The target is the CRISPR-associated endonuclease Cas2 from Bacteroides.

Target sequence: MYILITYDVDTTSKEGVRRLRCVAKACMDYGQRVQNSVFECKVTEAQYCLLKERIKSLIDMSLDSIRFYVLSKNENNRVEVVGVETAYKINDALII

Starting nanobody sequence, numbered sequentially along the chain: EVQLVESGGGLVQAGGSLRLSCAASGSIGLIVIGRWYRQAPGKQRELVASITSIDDIDYVDSVKGRFTISRDNAENTLYLQMNSLKPEDTAVYYCWDLILGRGLRSYWGQGTQVTVSS

Structure prediction before any mutation:
């Protein structure tokens, strides 16, 4: 599975910087940091489930937003959002 | 607005080479995936080659060993080096970029004609 992870976190606070560092460390077990808060991972379905649970435990569910874009060669691409939902609905966040 | 501009197509004899380029311009976010597709007359568009931002590369079997996809992150440019060209490679070639800005969106180039004569 090919996963793009985007993490929306306020890094003007020390707590936000620490959370970003922890999330980055978790993502880099399975991939690379491609921007400050953007990660690209190659995982199995089981590894994806484990990574999601680890990230949920690291973020602040009331302040942070994270998106998991599950990317495939077929048309079964999906997005999963954890934390504060953005103005975009889940169905509106995928590529055309 | 992101625009993709393709170049490098043309007419070439069988066994020859061409290098296609696809330059992305405008308000560019991160290019996550780059792909080349082709469409021969009367056929459906098919995937030819794909490259991710972590250099995970894939090709359709018919071009393996002959075509090489690459990218230049500094110039936001995707390349397709096509060697040992065959008449069956004749098609309109399209680039496709998946770009992360505020959201994740895909963009298509207008296409460039590749014609391989015997």
């Amino acid at each position: 599975m090919y996963i793009l992870i985007t993490y929306d976190v306020d890094t003007t606070s020390k707590e936000g910087v620490r959370r970003l560092r922890c999330v980055a460390k978790a993502c880099m077990d399975y991939g690379q940091r491609v921007q400050n808060s953007v990660f690209e991972c190659k995982v199995t379905e089981a590894q994806y489930c484990l990574l999601k649970e680890r990230i949920k435990s690291l973020i602040d569910m009331s302040l942070d937003s994270i998106r998991f874009y599950v990317l495939s060669k077929n048309e079964n691409n999906r997005v999963e959002v954890v934390g504060v939902e953005t103005a975009y609905k889940i169905n509106d966040a995928l590529i055309i | 607005e992101v625009q993709l501009v393709e170049s490098g197509g043309g007419l070439v004899q069988a066994g020859g080479s061409l290098r296609l380029s696809c330059a992305a311009s405008g308000s560019i976010g991160l290019i996550v995936i780059g792909r080349w597709y082709r469409q021969a007359p009367g056929k459906q568009r098919e995937l030819v080659a794909s490259i991710t931002s972590i250099d995970d590369i894939d090709y359709v079997d018919s071009v393996k060993g002959r075509f090489t996809i690459s990218r230049d992150n500094a110039e936001n440019t995707l390349y397709l080096q096509m060697n040992s060209l065959k008449p069956e490679d004749t098609a309109v070639y399209y680039c496709w970029d998946l770009i992360l800005g505020r959201g994740l969106r895909s963009y298509w180039g207008q296409g460039t004609q590749v014609t391989v004569s015997s």

All structures and outcomes here are computational predictions, not laboratory measurements.

The first mutant, I54V in CDR2, ranks about level with the starting design, which remains the baseline. Valine rests against target Gln32 and Glu40 just as isoleucine does, so the extra carbon appears to add little.

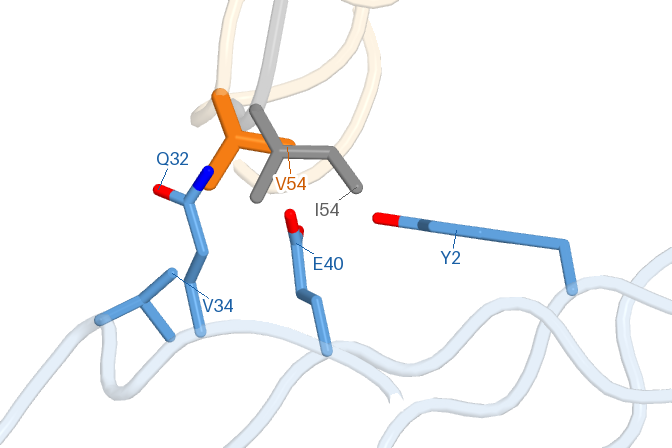
I54V beside target Tyr2, Gln32, Val34 and Glu40, with the old side chain gray, the new one orange and target residues blue. Throughout, dashed lines are the polar contacts of just the one model drawn; the text goes by what most predictions agree on, which may be fewer bonds.

Pairing S53Y in CDR2 with L100V in CDR3 is computed to be unfavorable. In the baseline, Ser53 hydrogen-bonds to target Glu40, and Leu100 lies against target Thr6 and Val38. The mutant cannot be placed reliably, so its contacts and each edit's share of the loss are unknown.

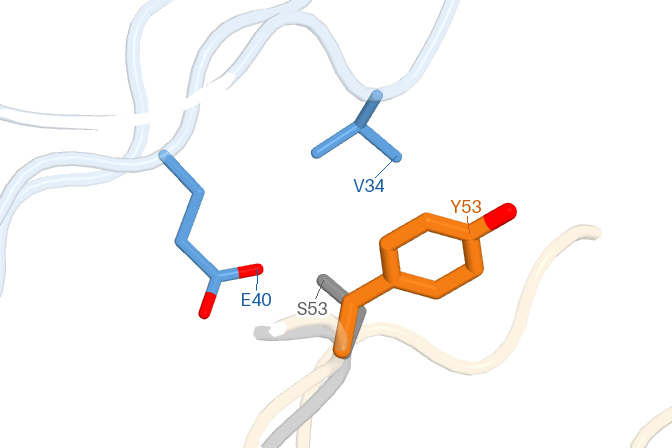
S53Y near target Val34 and Glu40.

With G29S and G34K in CDR1, the design ranks far higher, and both edits enter the baseline. Neither glycine has a steady partner; Ser29 only grazes target Gln35, and Lys34 makes no lasting contact. Elsewhere, binder Leu30 leaves target Val34, while binder Arg102 gains a backbone hydrogen bond to target Arg67 and contact with target Tyr88. Replacing flexible glycines may help indirectly by settling the loops, though neither edit can be credited alone.

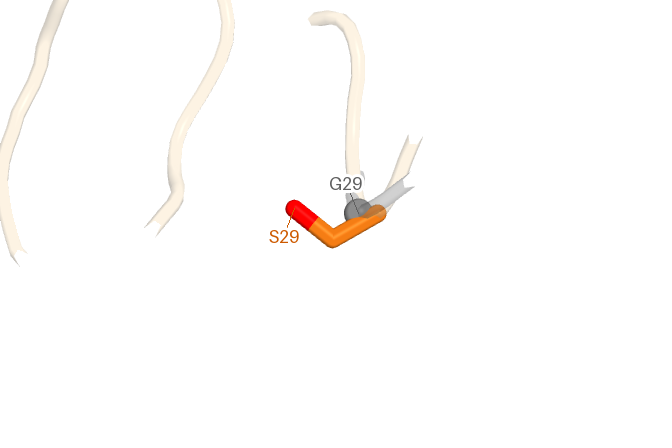
G29S, with no target residue close enough to be drawn.

L30N in CDR1 is predicted to weaken binding greatly. Asparagine still meets target Gln35, but binder Arg102 loses both new contacts and binder Val32 separates from target Tyr2. The nonpolar leucine may support a loop arrangement that a polar amide does not.

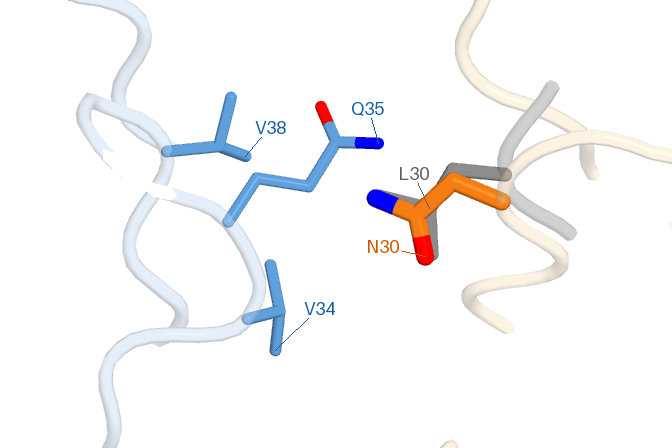
L30N near target Val34, Gln35 and Val38.

The mutant with D56P in CDR2 and L100F in CDR3 ranks lower. Proline gives up the salt bridge from Asp56 to target Lys42. Phe100 keeps leucine's contacts with target Leu4, Thr6 and Val38 and adds Tyr69, but binder Leu104 loses target Leu4. Either proline's rigid backbone or crowding by the ring could be responsible.

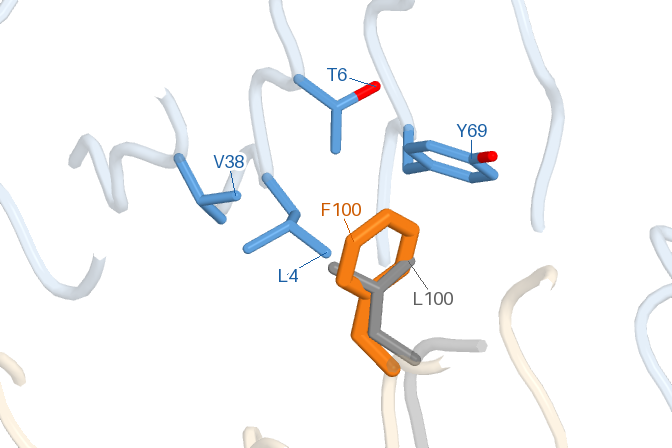
L100F among target Leu4, Thr6, Val38 and Tyr69.

Combining I33D in CDR1 with D56G is computed to be strongly unfavorable. Asp33 loses isoleucine's contact with target Tyr2, whose ring is a poor partner for a carboxylate. Gly56 only brushes that tyrosine and has no side chain to reach target Lys42.

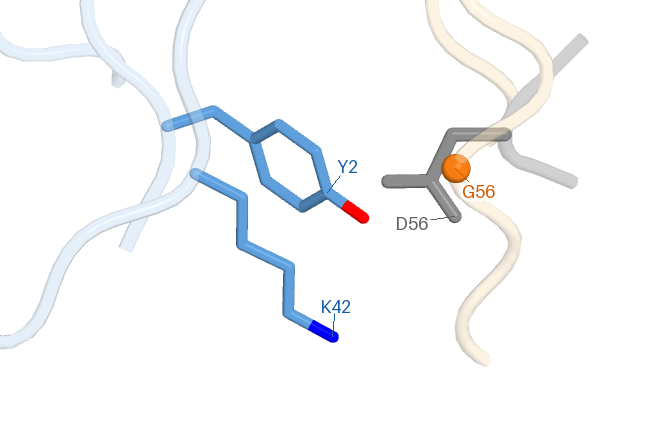
D56G near target Tyr2 and Lys42.

I54V, now made on the baseline containing Ser29 and Lys34, leaves the ranking essentially unchanged and is not kept. Valine retains target Gln32 but no longer reaches Glu40, suggesting that this particular contact is dispensable.

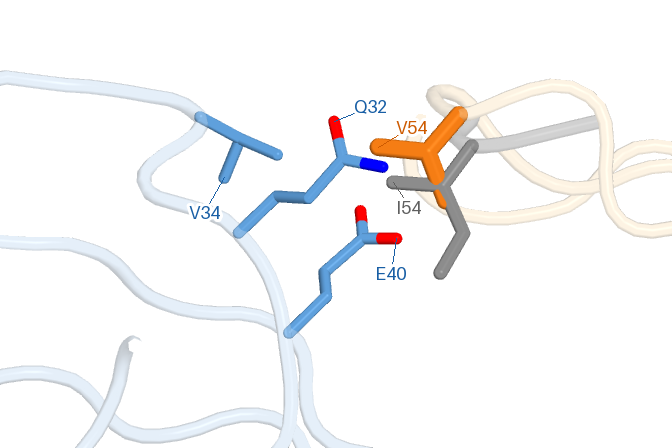
I54V beside target Gln32, Val34 and Glu40.

The K34Q and I54E mutant is far less likely to bind, by the model. Glu54 still touches target Gln32 but brings a negative charge close to target Glu40, where repulsion is plausible. Neither lysine nor glutamine at binder position 34 has a steady partner, although an indirect effect remains possible.

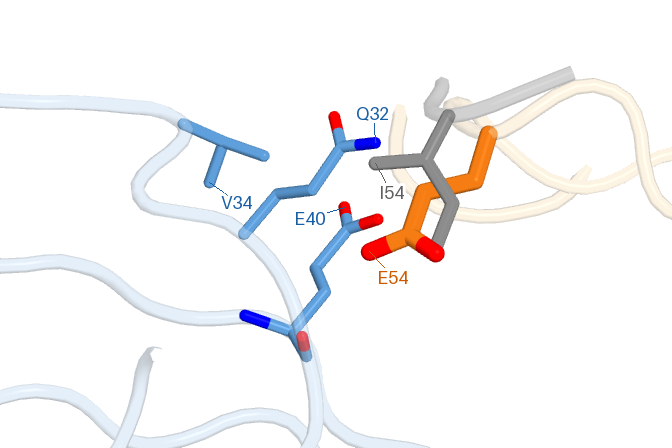
I54E beside target Gln32, Val34 and Glu40.

Together, S53Q and D56S in CDR2 rank far lower. Gln53 trades serine's hydrogen bond to target Glu40 for contact with target Val34, and Ser56 lets go of target Lys42. Binder Thr52 picks up a bond to Glu40, apparently without making up the difference.

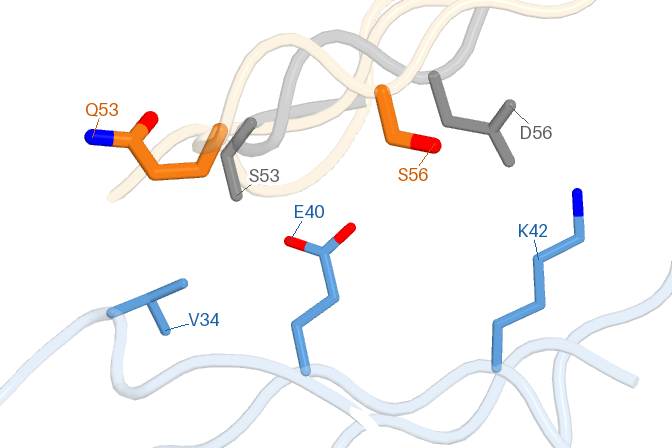
S53Q and D56S near target Val34, Glu40 and Lys42.

I54L in CDR2 with R105A in CDR3 is predicted to weaken binding. Leu54 preserves isoleucine's contacts and adds target Tyr2. Ala105 loses arginine's contact with target Ile95, and neighboring binder Leu104 loses target Leu71 and a backbone hydrogen bond to target Ala93. This suggests a loosened CDR3, but the edits are not tested separately.

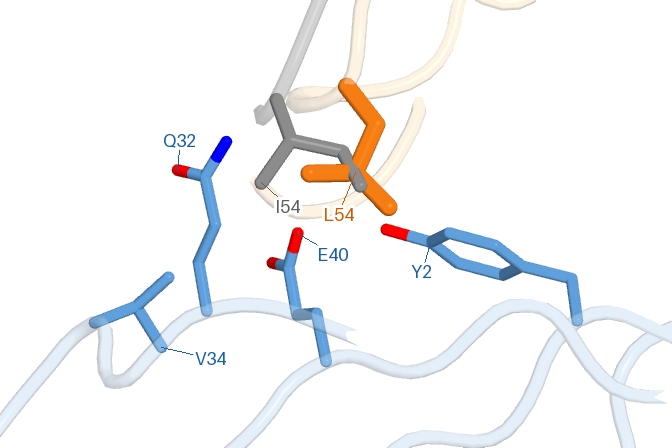
I54L beside target Tyr2, Gln32, Val34 and Glu40.

The CDR3 edits L100F and L104F are computed to be highly unfavorable as a pair. Both baseline leucines touch target Leu4. Leu104 also nestles against target Tyr69, Leu71 and Leu94, while its backbone pairs with those of target Ala93 and Ile95. Two rings may overfill this largely nonpolar patch, though the mutant's position is too uncertain to show it.

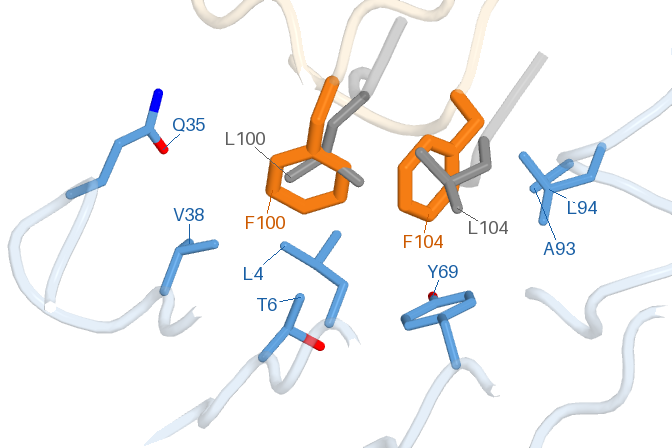
L100F and L104F with target residues including Leu4, Val38, Tyr69 and Leu94.

A mutant carrying S53V and D56G ranks far below the baseline. Val53 touches target Val34 and Glu40 but has no hydroxyl to donate a hydrogen bond, and Gly56 forfeits the salt bridge to target Lys42. Binder Val32 and Ile33 also lose target Tyr2, so the disturbance extends into CDR1.

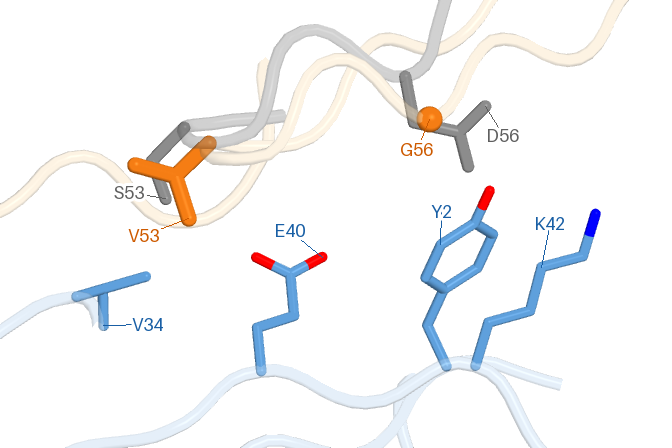
S53V and D56G near target Tyr2, Val34, Glu40 and Lys42.

S53V alone makes the nanobody less likely to bind, by the model. The hydrogen bond to target Glu40 gives way to glancing contacts, consistent with serine's hydroxyl mattering here. The drop is smaller than for the preceding pair, suggesting that D56G adds a cost there.

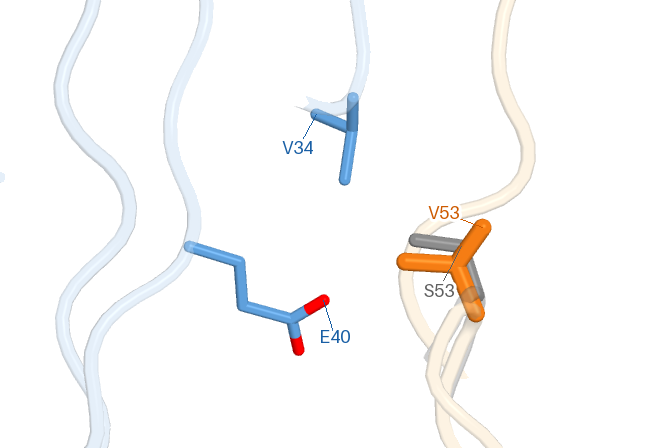
S53V near target Val34 and Glu40.

L104Y is predicted to weaken binding sharply. No dependable placement emerges, so tyrosine's contacts are unknown. Its longer, polar-tipped ring probably fits poorly where leucine sits among target Leu4, Tyr69, Leu71 and Leu94.

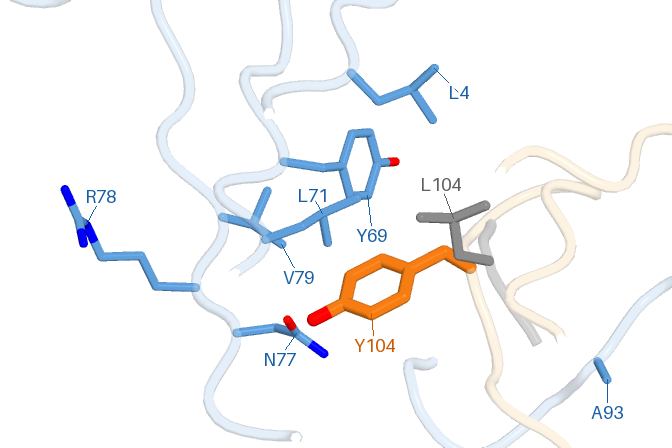
L104Y with target residues including Leu4, Tyr69, Leu71 and Ala93.

The CDR1 pair L30Y and V32I ranks much lower. Tyr30 exchanges target Gln35 for Val34 and a hydrogen bond to Glu40, while Ile32 keeps valine's partners and also reaches target Glu40. Meanwhile, binder Arg102 loses target Arg67 and Tyr88, and binder Leu104 loses target Leu71. Added bulk in CDR1 may come at the expense of CDR3.

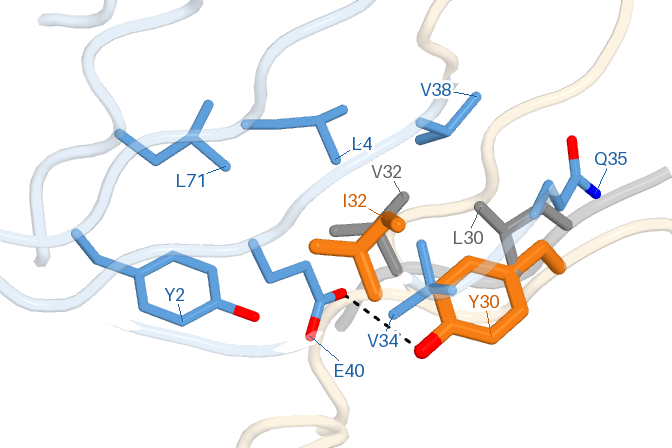
L30Y and V32I with target residues including Tyr2, Leu4, Val34, Gln35 and Glu40.

S53W is computed to be unfavorable. Tryptophan leans on target Val34 instead of bonding to Glu40, and binder Thr52 takes up that bond. As with glutamine and valine, surface contact seems a poor substitute for serine's small, well-placed hydroxyl.

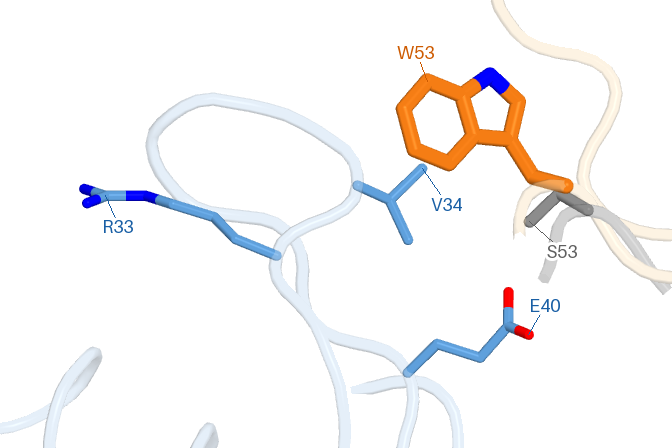
S53W near target Arg33, Val34 and Glu40.

With R35V in CDR1 and L98R in CDR3, the model finds binding less likely. Val35 loses arginine's light touch on target Ser72 and Lys73. Arg98 hydrogen-bonds to target Asn77 but abandons leucine's nonpolar partners, target Leu71 and Ile96, which may be a poor exchange.

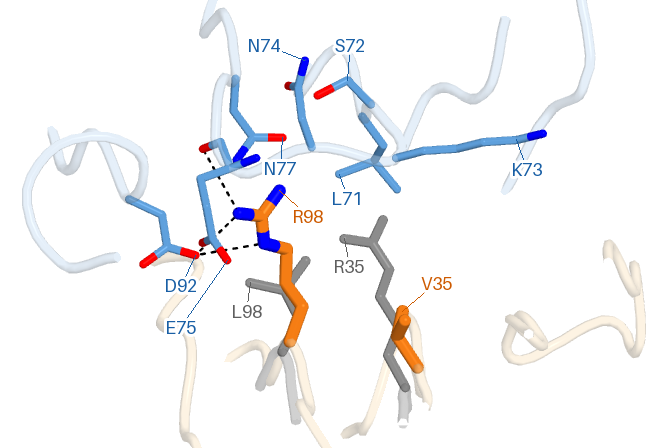
R35V and L98R with target residues including Leu71, Ser72, Lys73 and Asn77.

L30F ranks lower than the baseline. Phenylalanine keeps target Gln35 and adds Val34, while binder Val32 loses target Tyr2. These contacts do not clearly explain the decline, but alongside L30N it suggests that both leucine's shape and its nonpolar character matter.

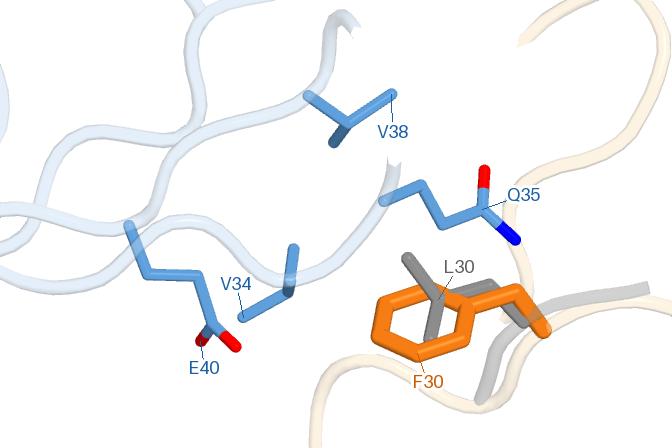
L30F near target Val34, Gln35, Val38 and Glu40.

D56Y in CDR2 is predicted to strengthen binding and joins the baseline. The salt bridge disappears, but tyrosine lies against both target Lys42 and Tyr2. Binder Thr52 gains a hydrogen bond to target Tyr2, and binder Arg35 gains one to the backbone of target Ser72, although binder Arg102 loses its bond to target Arg67. A broad ring can apparently more than replace the charge pair, whereas proline, glycine and serine offer little contact in return.

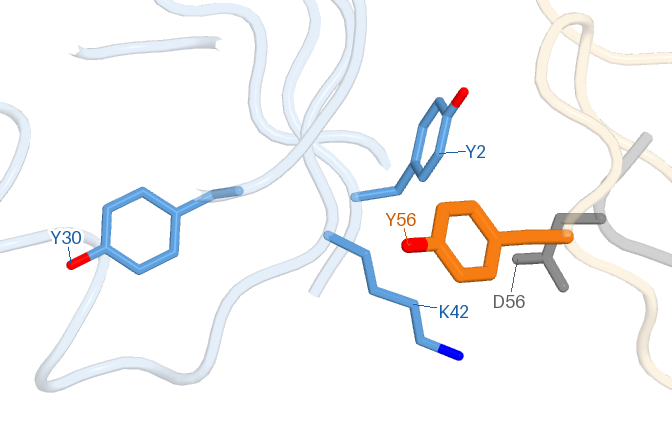
D56Y near target Tyr2, Tyr30 and Lys42.

The best design overall carries G29S, G34K and D56Y. It ranks far higher than the start, and its interface is predicted with confidence.

Final nanobody sequence: EVQLVESGGGLVQAGGSLRLSCAASGSISLIVIKRWYRQAPGKQRELVASITSIDYIDYVDSVKGRFTISRDNAENTLYLQMNSLKPEDTAVYYCWDLILGRGLRSYWGQGTQVTVSS

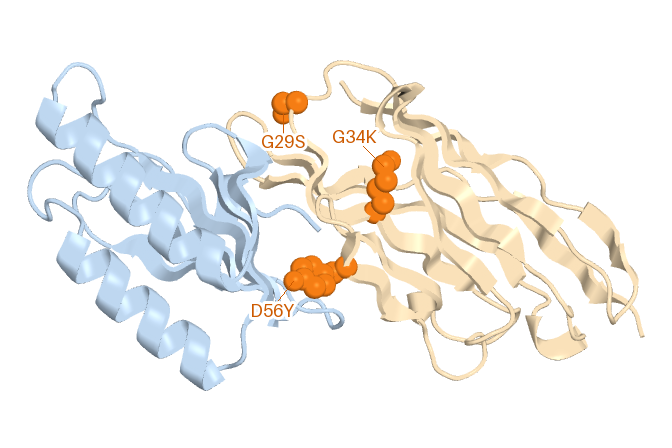
The final complex, with the target pale blue, the binder pale orange and side chains that differ from the start as orange spheres.

Against Cas2, the predictions favor leucines in CDR3: Leu98 on target Leu71, Leu100 on target Leu4, Thr6 and Val38, and Leu104 on target Leu4 and Tyr69. CDR1 extends this nonpolar surface, with Leu30 on target Val34 and Gln35, Val32 on target Leu4, and Ile33 on target Tyr2 and Leu71. The binder's Ser29 and Lys34, taken together, seem to help indirectly. In CDR2, the model prefers a small hydrogen-bond donor at position 53 for target Glu40, isoleucine or valine at 54, and tyrosine at 56 against target Tyr2 and Lys42. Binder Asp58, never edited, forms a salt bridge with target Lys73.

The predictions disfavor aromatic rings at binder positions 30 and 104, asparagine at 30, and larger replacements for Ser53. On the weaker evidence of paired edits, they also argue against acidic side chains at binder positions 33 and 54, arginine at 98, resizing Leu100, and small residues at 56 that surrender the salt bridge without supplying contact in its place.